The target is a DUF2188 domain-containing protein from Luteibacter anthropi.

Target sequence: MSPIFIFYPEINGRSWRVLVSGGKKTEFAKEGQAVAFAMSSAETLKRRGRAVKVFKESLAGHWVQLPIPVSSTQLPLGG

Starting nanobody, numbered sequentially rather than by an antibody scheme: DVQLVESGGGLVQPGGSLRLSCAASESIASVPLLAWYRQGPGEQRELVAVIFSGDETWYADSVKGRFTISRDNAKNMVYLLMSNLRPEDTAVYYCNRRSRGPWGQGTQVTVSS

Co-folded model of the target and the binder:
């Protein structure tokens, strides 16, 4: 399973960070950008036959699994 | 909230092994994700290894193949078995169910070349 992690900004930071399995962290100014990048990365991994889960850090600091839109032979909806 | 206390750190030579322990104050059987983090001198804290409630695991590329995370729900323990240690593994290691604080005191691992 290939997890993708979305980190809530540090106390003194403003950047949302996304860690894709096997990749480096990528920074974003806004939550929506980080989530969109994570979902696009998840779709790419799914097309390569990987089982993928997306986890996002909540404001309270807990990891929450985000649902990934059901994939078909077409591109993901939204974003 | 679950209190987590790290132990088992120490001074070790390159190529050596250590097992870190993380003792939980309450049951960890239903916790969806438990992780080890580390922070080296002058560095940001990084995620090292994760164990999920179904016992599936994940490792950062820098430690994959050398570190093994495990848990014992009956003893409320999480472990990190570190093998083939390198100087760059030198850090304070933290166990947490969260990616942010509060953090425990951690346990120092020093790999001296």
């Amino acid at each position: 399973m290939s997890p993708i992690f979305i980190f809530y900004p540090e106390i003194n930071g403003r950047s949302w960070r996304v860690l894709v399995s096997g990749g480096k962290k990528t920074e974003f100014a806004k939550e929506g950008q980080a989530v969109a990048f994570a979902m696009s990365s998840a779709e790419t991994l799914k097309r390569r036959g990987r089982a993928v889960k997306v986890f996002k850090e909540s404001l309270a600091g807990h990891w929450v699994q985000l649902p990934i839109p059901v994939s078909s032979t077409q591109l993901p909806l939204g974003g | 909230d679950v209190q987590l206390v790290e132990s088992g750190g120490g001074l070790v030579q390159p190529g050596g092994s250590l097992r870190l322990s993380c003792a939980a104050s309450e049951s960890i059987a239903s916790v969806p994700l438990l992780a080890w983090y580390r922070q080296g001198p002058g560095e940001q804290r990084e995620l090292v290894a994760v164990i999920f409630s179904g016992d599936e695991t994940w490792y950062a590329d820098s430690v994959k193949g050398r570190f093994t995370i495990s848990r014992d729900n009956a003893k409320n323990m999480v472990y990190l078995l570190m093998s083939n240690l390198r100087p760059e593994d030198t850090a304070v290691y933290y166990c947490n169910r969260r990616s942010r604080g509060p953090w425990g005191q951690g346990t120092q691992v020093t790999v001296s070349s």

All structures and effects described here are predictions from a model, and none has been checked by experiment.

## Mutant 1: S30G

Ser30, in the nanobody's CDR1, has no steady contact with the target. What does removing its side chain do?

Prediction: Binding is expected to stay about the same, so the starting design remains the parent. Gly30 makes no lasting contact either. The binder's Glu56 loses touch with target Met1, at no evident cost.

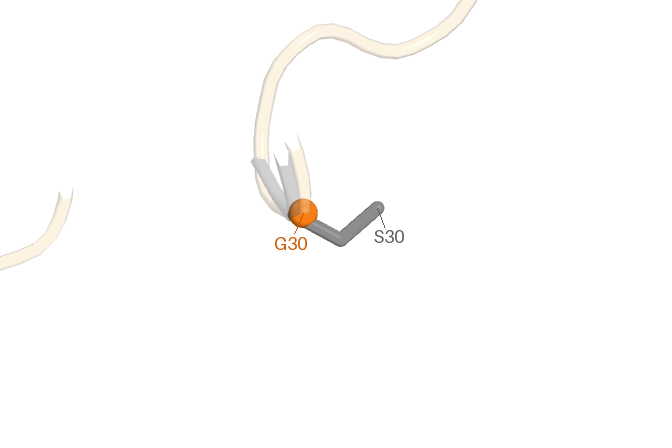
S30G, with the old binder overlaid on the new pose and no target residue near enough to draw; in all close-ups the old side chain is gray, the new one orange and the target blue. Dashes in these pictures mark polar contacts in a single prediction; the text follows the consensus of the predictions, so the two can differ.

## Mutant 2: R98T

Arg98 in CDR3 lies against Gly61 and His62 on a target strand. Can a short, neutral threonine stand in for it?

Prediction: By the model, this mutant is about as likely to bind as the parent, and it is not kept. Thr98 touches the same residues, suggesting that arginine's length and charge are dispensable here.

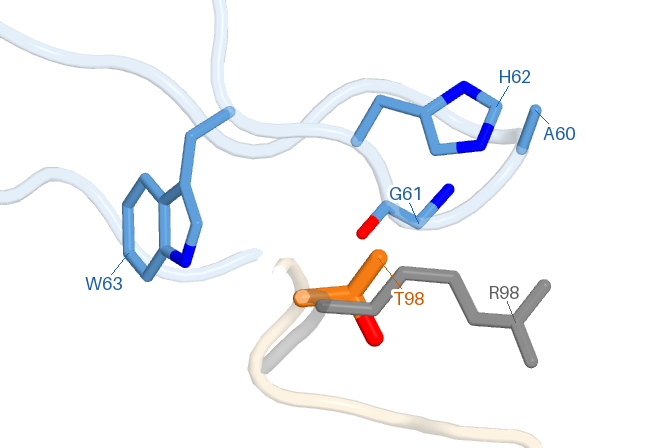
R98T beside target Ala60, Gly61, His62 and Trp63.

## Mutant 3: R100L

Arg100 in CDR3 rests against target Tyr8 and Glu57, forms a salt bridge with Glu57 and hydrogen-bonds to the backbone of Leu59. How does leucine compare?

Prediction: Predicted binding hardly changes, and the parent stays. Leu100 gives up the salt bridge and the Leu59 bond, but still contacts Tyr8 and Glu57 and bonds to Glu57 through its own backbone. The positive charge appears not to be essential.

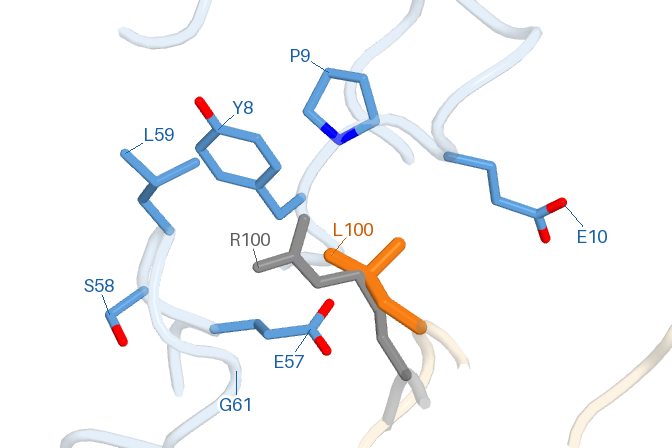
R100L with target Tyr8, Glu57, Leu59 and their neighbors.

## Mutant 4: L33M/E56K/R100K

Leu33 in CDR1 touches target Trp63, Glu56 in CDR2 touches Met1, and Arg100 pairs with Glu57. What follows when all three are replaced?

Prediction: The combination is predicted to weaken binding and is discarded. The model cannot place this mutant on the target with confidence, so there are no new contacts to read. The charge reversal at position 56 is one suspect, but no single substitution can be blamed.

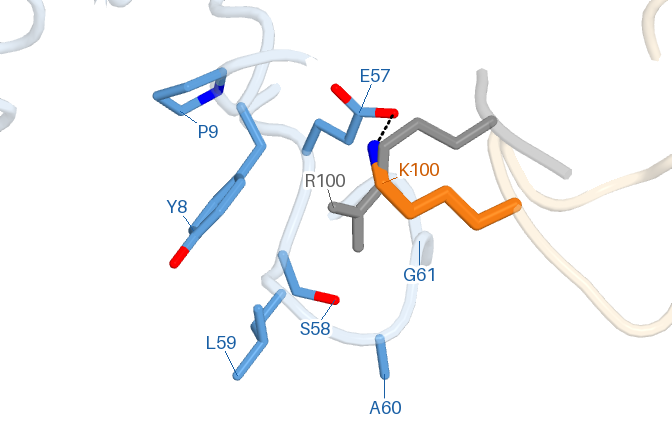
The R100K substitution near target Tyr8, Glu57 and Leu59.

## Mutant 5: P32N

Pro32 in CDR1 makes no consistent contact with the target. Does asparagine here make a difference?

Prediction: P32N is predicted to strengthen binding, and this mutant becomes the parent. Asn32 hydrogen-bonds to the backbone of target Trp63, while the binder's Val50 comes against Phe5. The gain plausibly comes from an amide that can bond to the target's strand, which proline's ring cannot do.

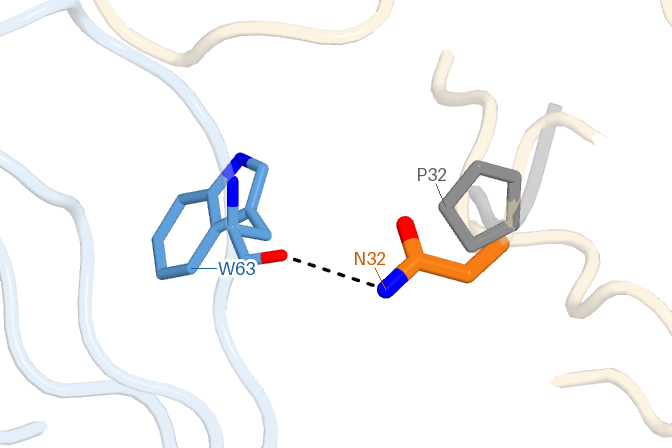
P32N next to target Trp63.

## Mutant 6: E56V

In the new parent, Glu56 touches target Met1 and hydrogen-bonds to its backbone. Would a hydrophobic valine suit this spot?

Prediction: The mutant is less likely to bind, by the model, and is dropped. Val56 still touches Met1 but without the hydrogen bond, and the binder's Arg100 loses a bond to the backbone of target Ser58. This position may prefer a polar, perhaps acidic, side chain.

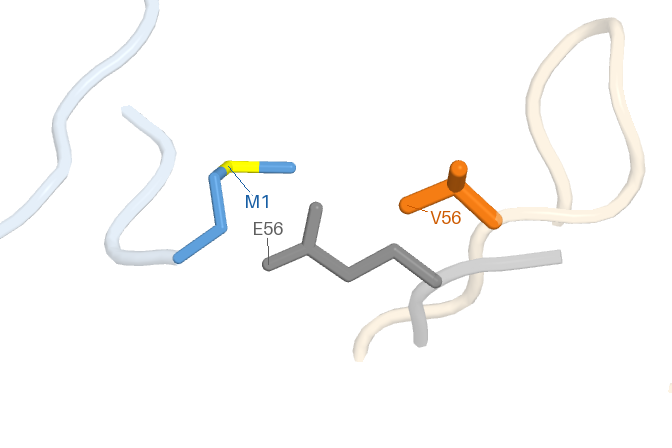
E56V next to target Met1.

## Mutant 7: R100I

Arg100 now lies along target Tyr8 and Glu57 and bonds to the backbones of Ser58 and Leu59. How does isoleucine fare?

Prediction: Weaker binding is predicted, so arginine stays. Ile100 only grazes Glu57. Since leucine is tolerated, albeit in an earlier parent, the lost charge is an incomplete explanation. Isoleucine branches closer to the backbone, which may keep it from settling against Tyr8.

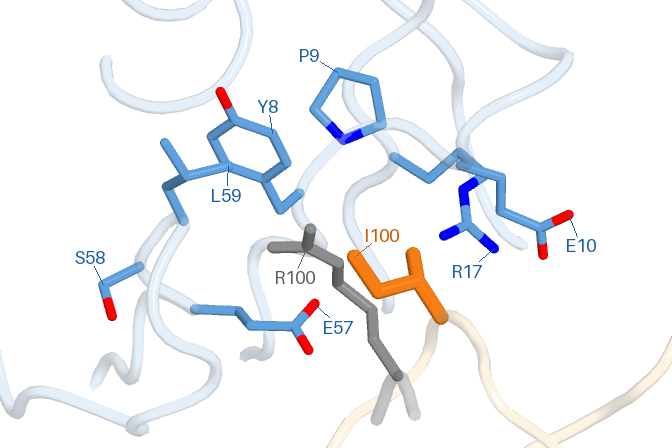
R100I with target Tyr8, Glu57, Ser58, Leu59 and nearby residues.

## Mutant 8: W58V

Trp58 in CDR2 covers target Pro3, Phe5 and Leu19 and hydrogen-bonds to Ser21. What happens with valine in its place?

Prediction: W58V is predicted to weaken binding greatly and is rejected. No reliable docked arrangement emerges. Valine is hydrophobic, but probably too small to cover this patch of the target's strands as a broad ring does.

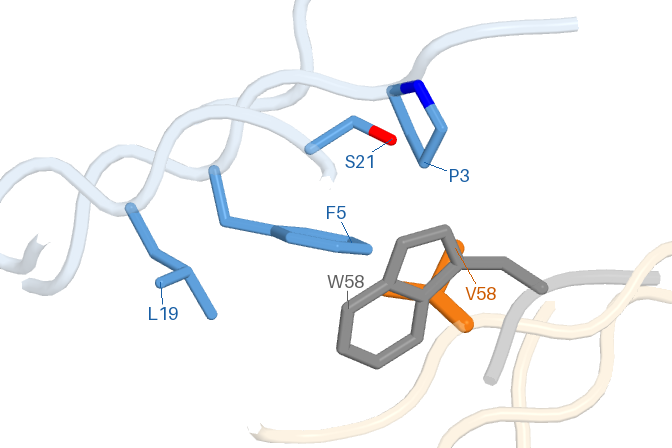
W58V facing target Pro3, Phe5, Leu19 and Ser21.

## Mutant 9: V31I/L33I/W58F

Val31 in CDR1 has no steady target contact, Leu33 touches Trp63, and Trp58 spans Pro3, Phe5, Leu19 and Ser21. What is the joint effect of these conservative substitutions?

Prediction: The model sees little difference in the likelihood of binding, and the parent is retained. Ile31 stays out of the interface, while Ile33 reaches both Phe55 and Trp63. Phe58 covers the same patch as tryptophan without bonding to Ser21, suggesting that the ring matters more than that bond. Opposing effects could, however, be cancelling.

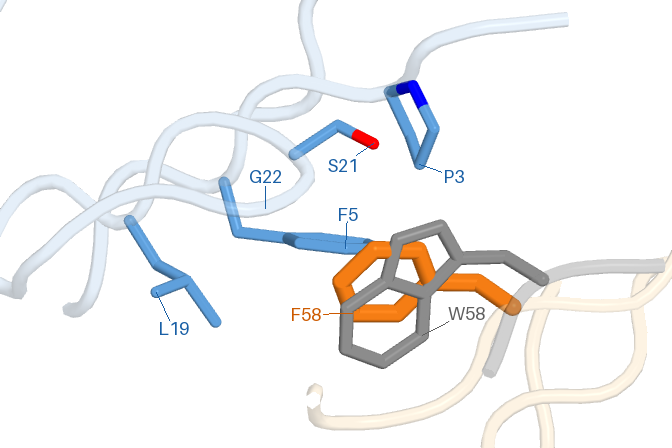
The W58F substitution with target Pro3, Phe5, Leu19, Ser21 and Gly22.

## Mutant 10: W58F/R98S/S99T

Trp58 sits on the patch around target Phe5, and Arg98 touches Gly61. Ser99 in CDR3 contacts Phe7 and Trp63 and bonds to Glu57 through both backbone and side chain. How does changing these together turn out?

Prediction: This mutant is more likely to bind, by the model, and takes over as the parent, with P32N still in place. Phe58 lies against Pro3, Phe5 and Ser21. Ser98 touches Glu57 and bonds to the backbone of Gly61, while Thr99 keeps Phe7 and the bonds to Glu57. The binder's Arg100 trades its bond to the Ser58 backbone for one to Pro9. CDR3 may fit more closely, but the credit cannot be divided among the substitutions.

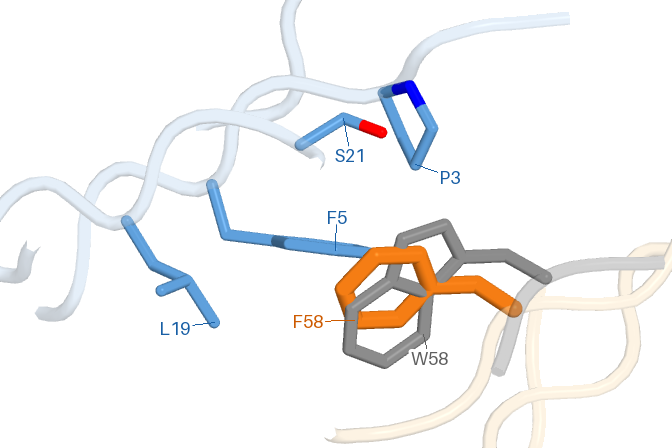
The W58F substitution with target Pro3, Phe5, Leu19 and Ser21.

## Mutant 11: E56D

Glu56 rests against target Met1. Does it matter if the acidic side chain is shortened?

Prediction: E56D leaves predicted binding essentially unchanged and is not adopted. Asp56 only brushes Met1. Given that valine keeps this contact yet fares worse, polarity or negative charge seems to count for more than touching Met1.

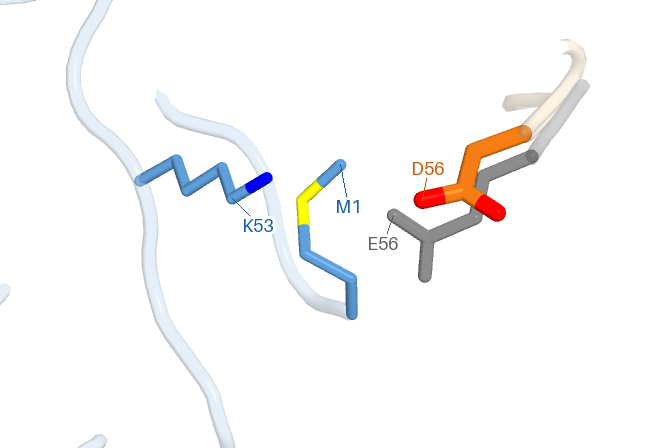
E56D near target Met1 and Lys53.

## Mutant 12: L33I

In the current parent, Leu33 contacts target Phe5 and Trp63. What does its isomer, isoleucine, do as the only substitution?

Prediction: Stronger binding is predicted, and Ile33 is carried into the new parent. It lies against Phe55 and Trp63, and its branching may fit those rings better. The binder's Asn32 no longer leans on Trp63, though it keeps its hydrogen bond. L33I is also part of mutant 9, which shows no net gain, so its benefit may depend on the surrounding sequence.

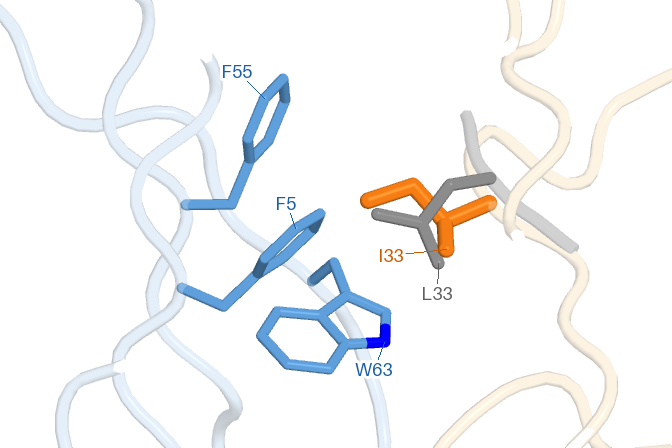
L33I among target Phe5, Phe55 and Trp63.

## Mutant 13: T99A

Thr99 touches target Phe7 and bonds to Glu57 through its backbone and its hydroxyl. Can alanine fill the position?

Prediction: The model makes this mutant far less likely to bind, and Thr99 stays. Ala99 touches Phe7 and Trp63 but has no bond to Glu57. Elsewhere in CDR3, Arg97 loses its bond to target His62, Ser98 its contact with Glu57, and Arg100 its bond to Pro9. The hydroxyl shared by serine and threonine probably anchors the whole loop.

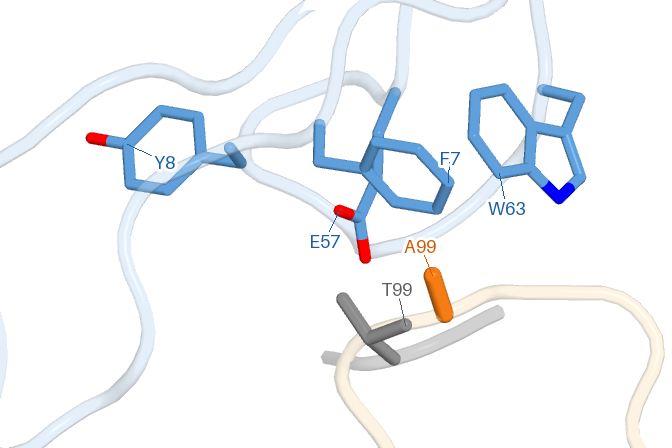
T99A with target Phe7, Tyr8, Glu57 and Trp63.

## Mutant 14: I33S

Ile33 sits against target Phe55 and Trp63. What is the effect of a small, polar serine?

Prediction: A large loss of binding is predicted, and the parent stands. Ser33 touches only Trp63. The binder's Phe52 shifts from Met1 and Pro3 toward Trp63, and Arg97 loses its backbone bond to Trp63. New polar contacts, including a salt bridge from binder Glu56 to target Lys53, do not compensate. Serine likely leaves this aromatic site underfilled.

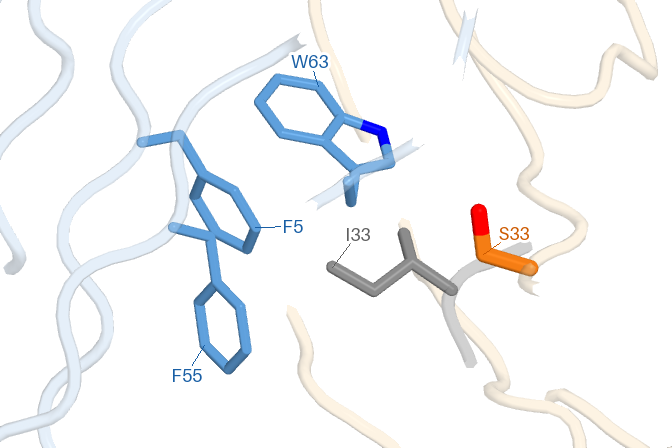
I33S among target Phe5, Phe55 and Trp63.

## Mutant 15: I33M/F52V/S98Q

Ile33 contacts target Phe55 and Trp63, and Phe52 in CDR2 spans Met1, Pro3, Phe5 and Phe55. Ser98 touches Glu57 and bonds to the Gly61 backbone. How does the triple substitution compare with the parent?

Prediction: It is predicted to weaken binding sharply and is set aside. Met33 contacts Phe5 and Trp63, Val52 scarcely reaches Phe55, and Gln98 touches Gly61 without the hydrogen bond. A salt bridge appears between binder Arg45 and target Glu10, but Arg97 loses His62 and Arg100 loses Glu57. The missing ring at position 52 is a plausible cause, though this mutant does not isolate it.

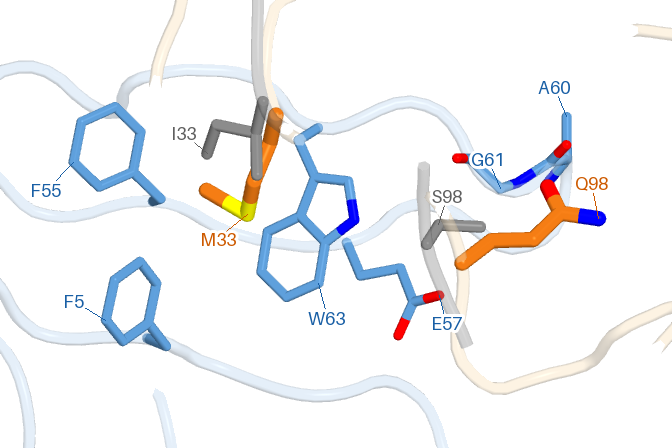
The S98Q and I33M substitutions with target Phe5, Phe55, Glu57, Gly61 and Trp63.

## Mutant 16: S98D

Ser98 lies beside target Glu57 and bonds to the backbone of Gly61. What does aspartate do here?

Prediction: Binding is expected to be much weaker, so serine remains. Asp98 leaves those residues and bonds to His62. Although Thr99 gains bonds to Gly61, Asn32 loses its bond to Trp63, and Val50 and Phe52 lose Phe5. Arginine, threonine and serine are all accommodated at this position, so the likely trouble is a negative charge close to Glu57.

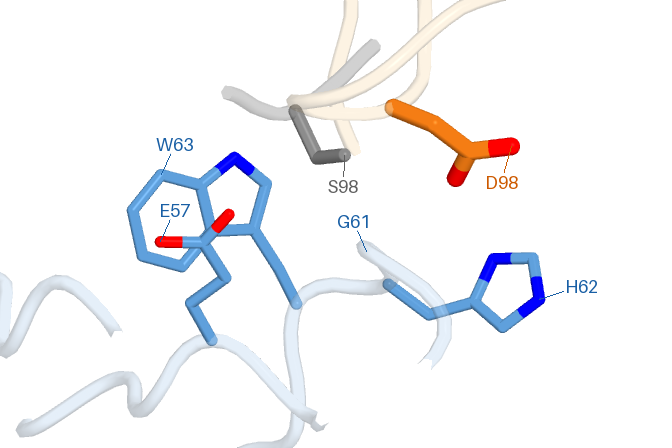
S98D with target Glu57, Gly61, His62 and Trp63.

## Mutant 17: F52L

Phe52 stretches across target Met1, Pro3, Phe5 and Phe55. How does a nonaromatic leucine perform?

Prediction: This mutant is much less likely to bind, by the model, and is not kept. Leu52 retains only Phe55, and the binder's Phe58 gains Met1 while losing Phe5 and Ser21. As with valine in mutant 15, a smaller aliphatic side chain seems unable to span the surface or support the nearby ring.

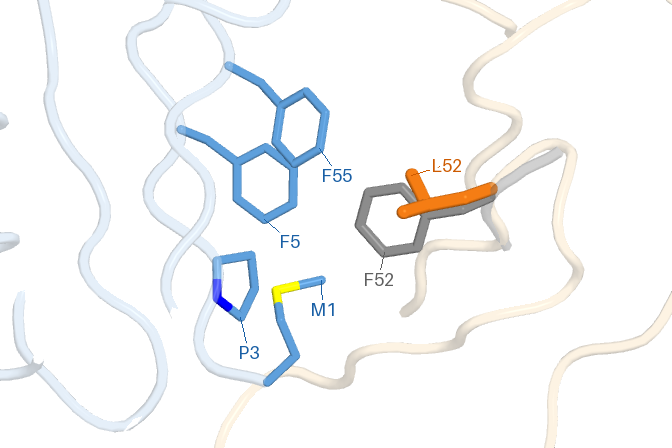
F52L facing target Met1, Pro3, Phe5 and Phe55.

## The best design

The best design overall is mutant 12, which carries P32N/L33I/W58F/R98S/S99T. By the model it is far more likely to bind than the starting nanobody, although its interface is predicted with only moderate confidence.

Final sequence: DVQLVESGGGLVQPGGSLRLSCAASESIASVNILAWYRQGPGEQRELVAVIFSGDETFYADSVKGRFTISRDNAKNMVYLLMSNLRPEDTAVYYCNRSTRGPWGQGTQVTVSS

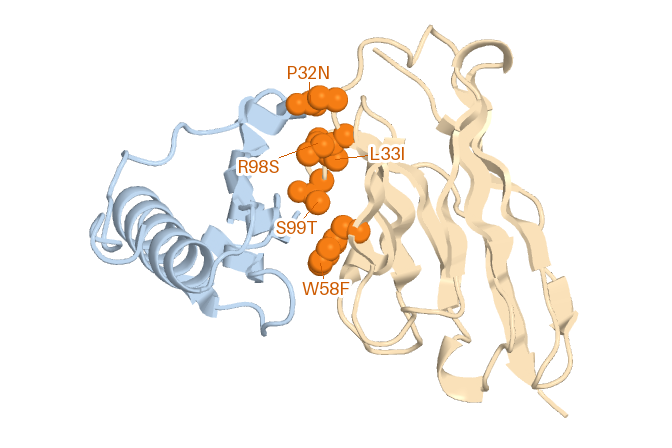
The final complex, with the target pale blue, the binder pale orange and the side chains that differ from the start as orange spheres.

## What this target wants

The predictions favor broad hydrophobic cover of the target's Pro3, Phe5, Phe55 and Trp63. On the binder, that means phenylalanine at 52, an aromatic ring at 58 and isoleucine at 33, with framework Leu47 and CDR2 Val50 also meeting Phe5.

They also favor hydrogen bonds to the stretch from target Glu57 to Trp63. The binder supplies these through asparagine at 32, arginine at 97, a small neutral serine at 98 and, especially, a hydroxyl at 99 for Glu57. Arginine suits 100, though leucine is tolerated in the starting design, and either acidic residue serves at 56.

The modelled results argue against smaller aliphatic side chains at 52 or 58, serine at 33, valine at 56, aspartate at 98, alanine at 99 and isoleucine at 100.